# Editing a minibinder against a Bacillaceae head-tail adaptor protein

A cysteine lay among the hydrophobic strand residues at the binding site of this target, a head-tail adaptor protein from Bacillaceae. The binder was a three-helix protein of 77 residues. All structures and binding effects described here came from computation, not experiment.

Target sequence: MNEYPHTIIFQQKTKIPDGSGGFTEDWATFKVVEALVQPLSGSKYFLAQQIQSKINYKIFMDFDSEINFKFRINYNGKILKIDAPIDQGGLEEVLCLLCVSEVSQ

Starting binder: QETFKEIIMRRMEEVADSFDEGPEAAKRAIRNLLVLLFMVEFLGGRYGLSPEEIEELVSIIEFLIEEAAKKVEEKSQ

In the starting model, binder helix 2 crossed the patch around target C96, F60 and V94, with helices 1 and 3 touching its edges. Each design edited the running best, initially this starting binder.

## Design 1: I60E

Binder I60, in helix 3, had no steady target contact. With I60E, the predicted grip stayed about the same. The glutamate also made no contact, which probably explained the tolerance.

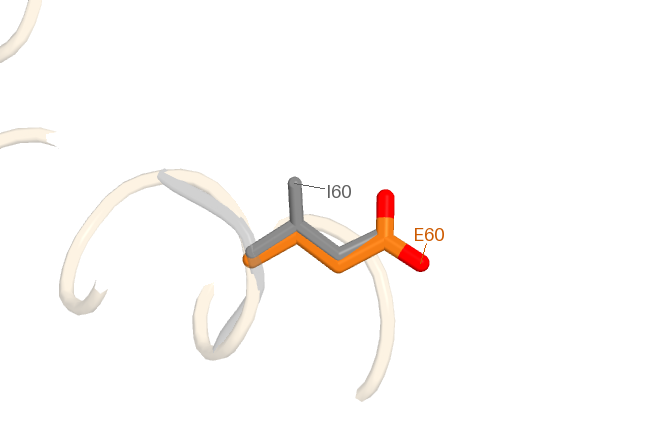
I60E, with no target residue close enough to draw; close-ups show old side chains in gray, new ones in orange and target residues in blue. Here and below, any dashes link polar atoms that lie close in one sampled model; the text goes by what most predictions agree on, which may be fewer bonds.

## Design 2: R46Y

Binder R46, in helix 2, formed a salt bridge with target E3. R46Y did essentially nothing to predicted binding. The tyrosine had no steady partner, suggesting that this bridge was dispensable.

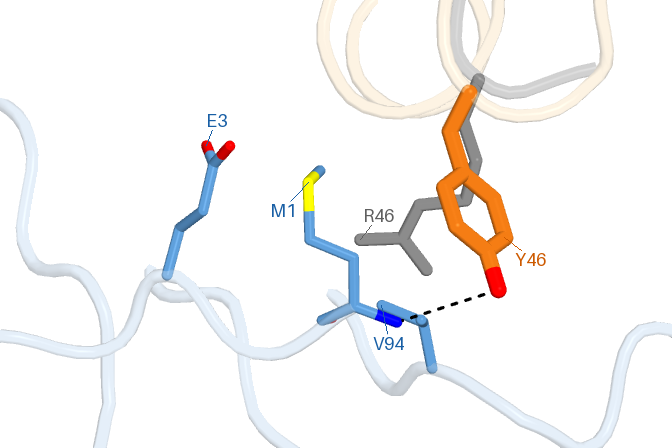
R46Y with target M1, E3 and V94.

## Design 3: E73K

Binder E73, in helix 3, grazed target Q50. The computed verdict on E73K was neutral. The lysine made no lasting contact, so charge apparently mattered little here.

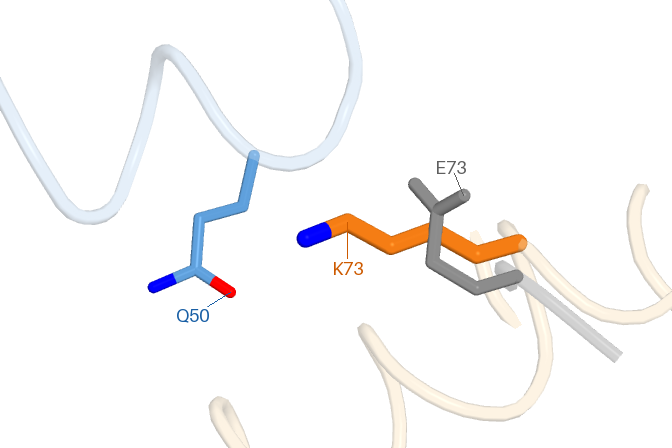
E73K with target Q50.

## Design 4: N32Y, L34V and F42L

In binder helix 2, N32 brushed target D87, L34 packed against A48, and F42 rested on Y4, L36, F60 and V94. Together, N32Y, L34V and F42L seemed to hurt predicted binding greatly. No reliable bound arrangement emerged, so new contacts could not be read. Losing the aromatic ring was a plausible cause, but no edit was isolated.

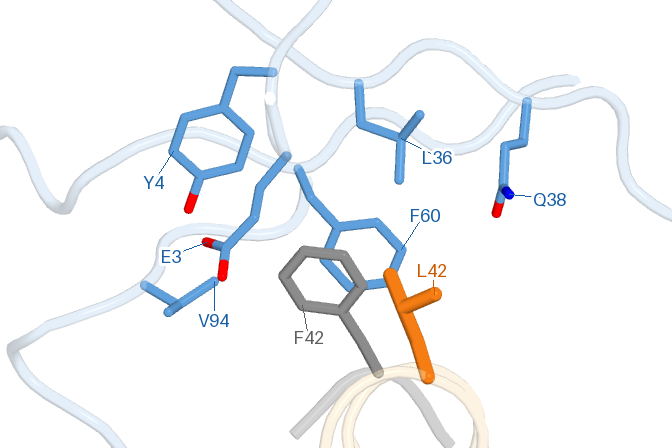
F42L with target Y4, L36, F60 and V94.

## Design 5: V72A

Binder V72, in helix 3, lightly touched target Q50 and I51. The model indicated that V72A left binding about as strong. Alanine lost those glancing contacts, which had probably contributed little.

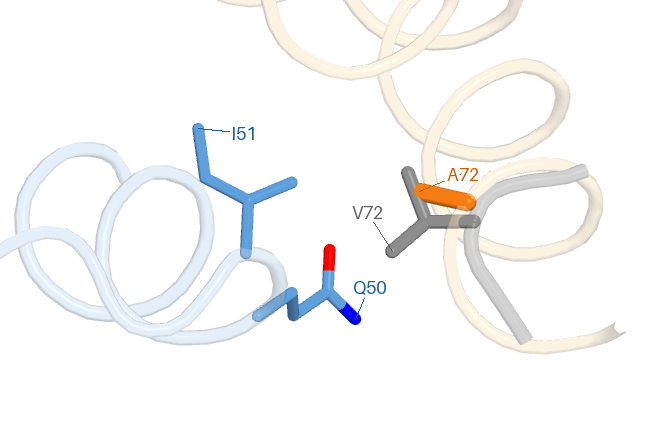
V72A with target Q50 and I51.

## Design 6: I30V

Binder I30, in helix 2, packed against target I51. With I30V, the target was predicted to find a tighter partner, and this became the running best.

Valine kept the I51 contact. Elsewhere, binder R11 gained a hydrogen bond to the target D87 backbone, binder K27 gained one to Q52, and binder V35 met Q88. Removing a methylene group may have let the helix settle more favorably.

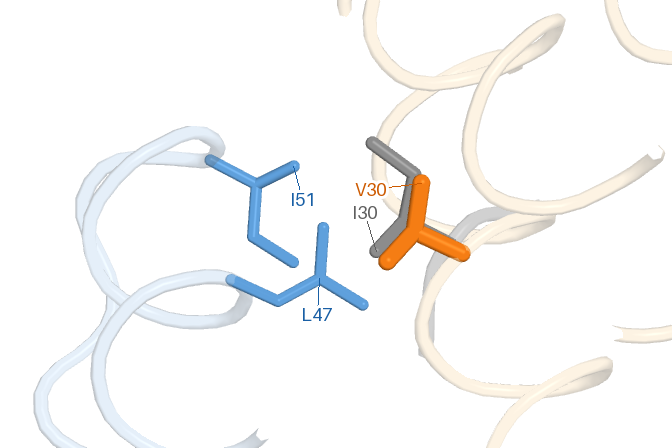
I30V with target L47 and I51.

## Design 7: R31V, L34Y and M39A

In binder helix 2, R31 paired with target D83 and lay against I51 and A84. Binder L34 now skimmed target K44 and L98, while binder M39 covered V94, L95 and C96. R31V, L34Y and M39A loosened the predicted grip severely.

Valine touched target I55 and A84 but lost the salt bridge, and alanine reached nothing steadily. Tyrosine hydrogen-bonded to the backbone of target K44 and A48, apparently too little to offset the lost pairing and hydrophobic cover.

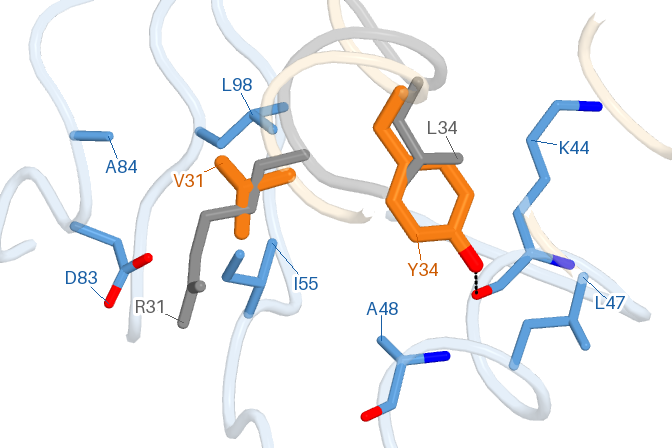
R31V and L34Y with target K44, A48, I55, D83 and A84.

## Design 8: R10K, F42Y and L43M

Binder R10, in helix 1, grazed target G89. Binder F42 occupied its hydrophobic patch, and neighboring L43 touched target V94. The R10K, F42Y and L43M variant reduced predicted binding.

Lysine made no steady contact, and methionine kept V94. Tyrosine hydrogen-bonded to target E3 but lost Y4, while binder R11 lost its backbone hydrogen bond. The hydroxyl may have shifted the ring unfavorably, though the other edits could have contributed.

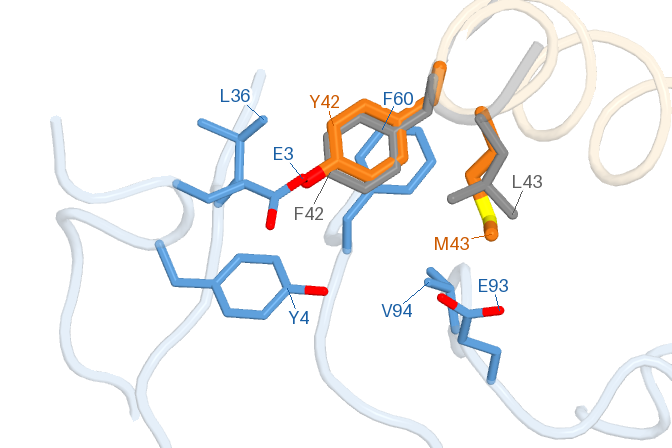
F42Y and L43M with target E3, Y4, F60 and V94.

## Design 9: A16K

Binder A16, in helix 1, had no steady target partner. A16K was computed to be neutral for binding. Lysine found no partner either, consistent with a position outside the interface.

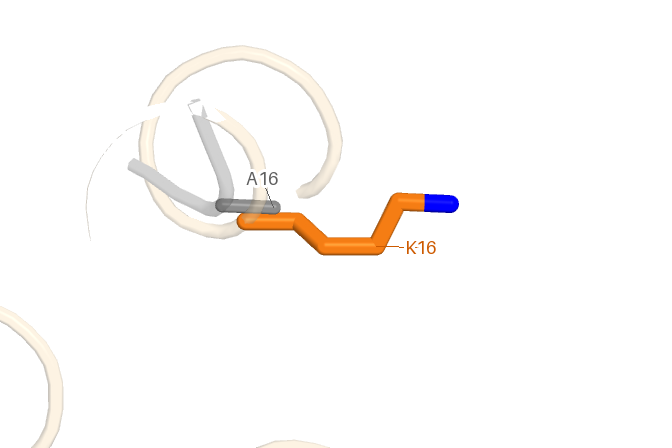
A16K, with no target residue near enough to show.

## Design 10: R11H, L34M and R46E

Binder R11, in helix 1, held target D87 by a salt bridge and a backbone hydrogen bond, and touched G89. Binder L34 skimmed target K44 and L98, and binder R46 now paired with both E3 and E93. R11H, L34M and R46E appeared to hurt binding in the model.

Histidine hydrogen-bonded to the target G89 backbone but lost D87, methionine made only glancing contacts, and glutamate made none. Removing positive charges beside acidic target residues was a likely cost, although R46Y had earlier been tolerated.

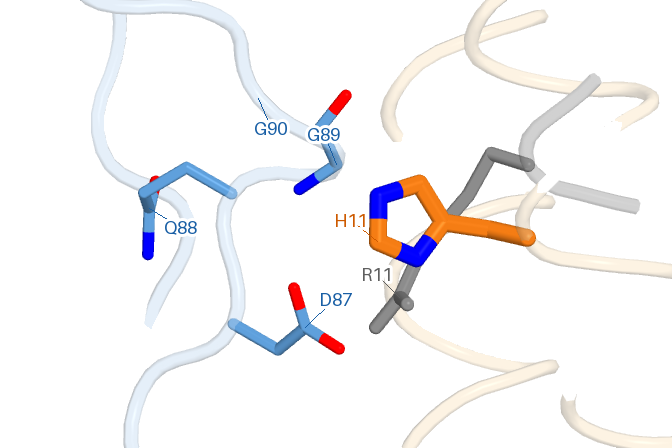
R11H with target D87, Q88, G89 and G90.

## Design 11: R31L, F42W and L43E

Binder R31 paired with target D83, binder F42 lay on Y4, L36, F60 and V94, and binder L43 also touched V94. The model indicated that R31L, F42W and L43E weakened the interface.

Leucine packed against target I51, I55 and L98 without the salt bridge. Tryptophan kept only L36 and F60, glutamate placed a charge against nonpolar V94, and binder R11 lost its salt bridge. Any of these could have contributed.

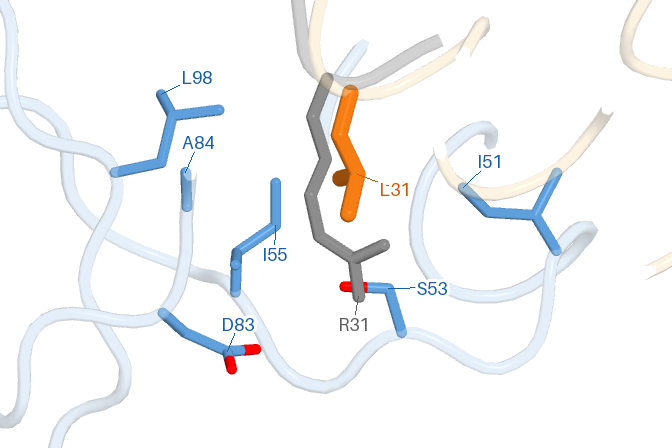
R31L with target I51, I55, D83 and L98.

## Design 12: K71A

Binder K71, in helix 3, made no lasting target contact. With K71A, the target was expected to find an essentially unchanged partner. Alanine also made none, and losing the contact between binder V35 and target Q88 apparently cost little.

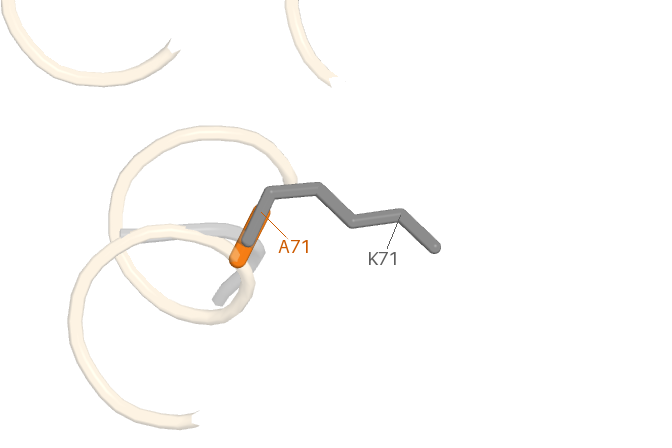
K71A, with no target residue within drawing range.

## Design 13: M39L

Binder M39 covered target V94, L95 and C96. M39L tightened the predicted grip and was carried forward. Leucine kept V94 and C96 but gave up L95, so added contacts did not explain the gain. Its branched, less flexible side chain may have fitted the strand better.

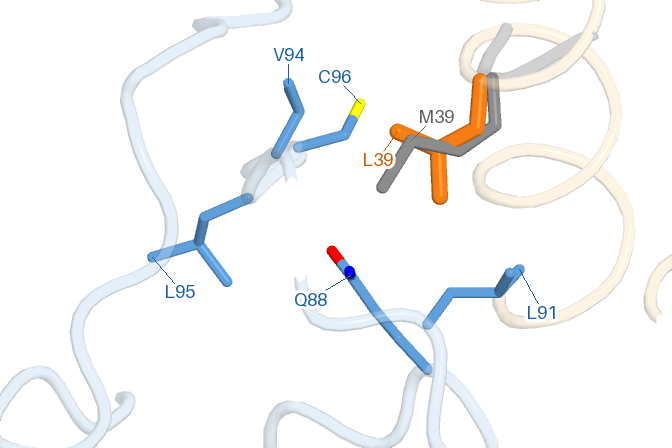
M39L with target V94, L95 and C96.

## Design 14: S18T, Y47K and K75A

Binder S18 in helix 1 and K75 in helix 3 had no steady target contacts, while Y47 in helix 2 packed against and hydrogen-bonded to target E93. The S18T, Y47K and K75A variant improved predicted binding and became the running best.

The new lysine formed a salt bridge with target E93, and binder L34 gained packing against L98. Threonine and alanine stayed out of contact. Charge pairing was a plausible explanation, but Y47K was never tried alone.

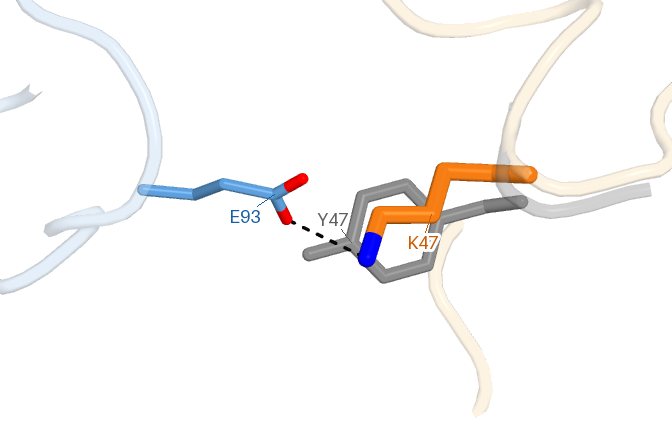
Y47K with target E93.

## Design 15: F38E, F42L and L43Y

Binder F38, in helix 2, lay among target L40, K44, K58, F60, C96 and L98, with binder F42 and L43 covering the adjoining patch around V94. F38E, F42L and L43Y were computed to be strongly destabilizing for binding.

Glutamate paired with target K44 and K58 but lost L40 and L98. Leucine retained only F60, and tyrosine hydrogen-bonded to E93. Binder R11 also released target D87. The new polar contacts probably could not replace buried aromatic surface.

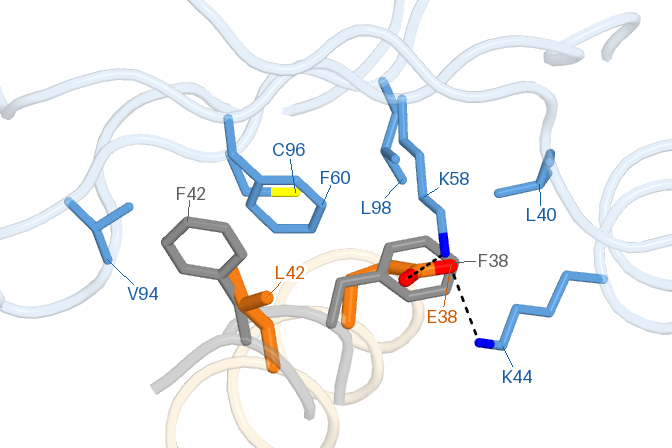
F38E and F42L with target K44, K58, F60, C96 and L98.

## Design 16: L39M, F42W and E62K

Binder L39 touched target V94 and C96, F42 filled its usual patch, and binder E62, in helix 3, paired with target K44. L39M, F42W and E62K seemed to hurt predicted binding.

Methionine exchanged target C96 for L91, tryptophan kept phenylalanine's partners, and lysine lost the salt bridge, although binder E41 now paired with K44. Reversing the favorable M39L edit and removing the E62 pairing were both plausible costs.

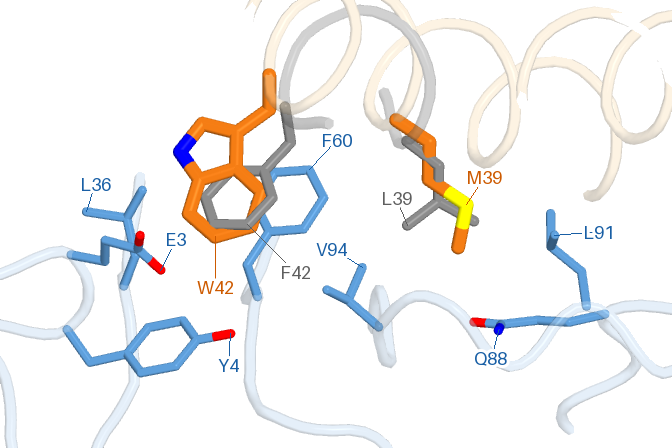
F42W and L39M with target Y4, L36, F60, L91 and V94.

## The final design and the target's preferences

Design 14 was the best overall, carrying S18T, I30V, M39L, Y47K and K75A. Its predicted binding was far better than that of the start, with a confidently modelled interface.

Final binder: QETFKEIIMRRMEEVADTFDEGPEAAKRAVRNLLVLLFLVEFLGGRKGLSPEEIEELVSIIEFLIEEAAKKVEEASQ

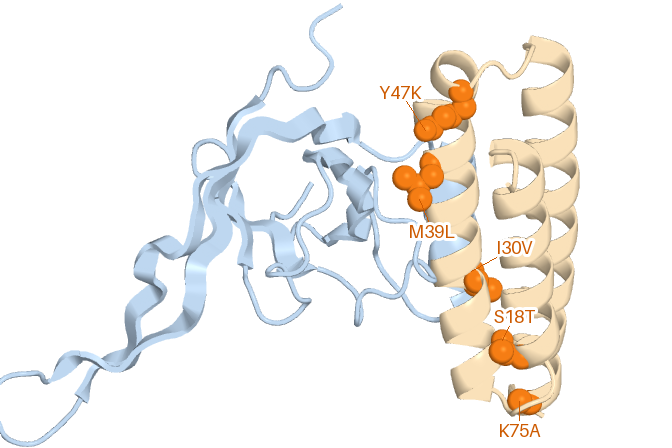
The final complex, with the target in pale blue, the binder in pale orange and side chains differing from the start as orange spheres.

The predictions favored a hydrophobic face on binder helix 2. Phenylalanines at 38 and 42 covered the patch around target F60, supported by L34, V35 and L43. The clearest individual preferences were valine at 30, against target I51, and leucine at 39, against V94 and C96.

Around that core, they favored complementary charges: binder R11 with target D87, R31 with D83, K47 with E93, and E62 with K44, though this evidence came from combined edits. Binder positions 16, 46, 60 and 71 to 73 tolerated the single edits tried.

The changes to avoid, by these predictions, were charge in the hydrophobic core, alanine at 39, loss of the R11 or R31 pairing, and replacement of F42. Every design with leucine, tyrosine or tryptophan at 42 fared worse, although always alongside other edits.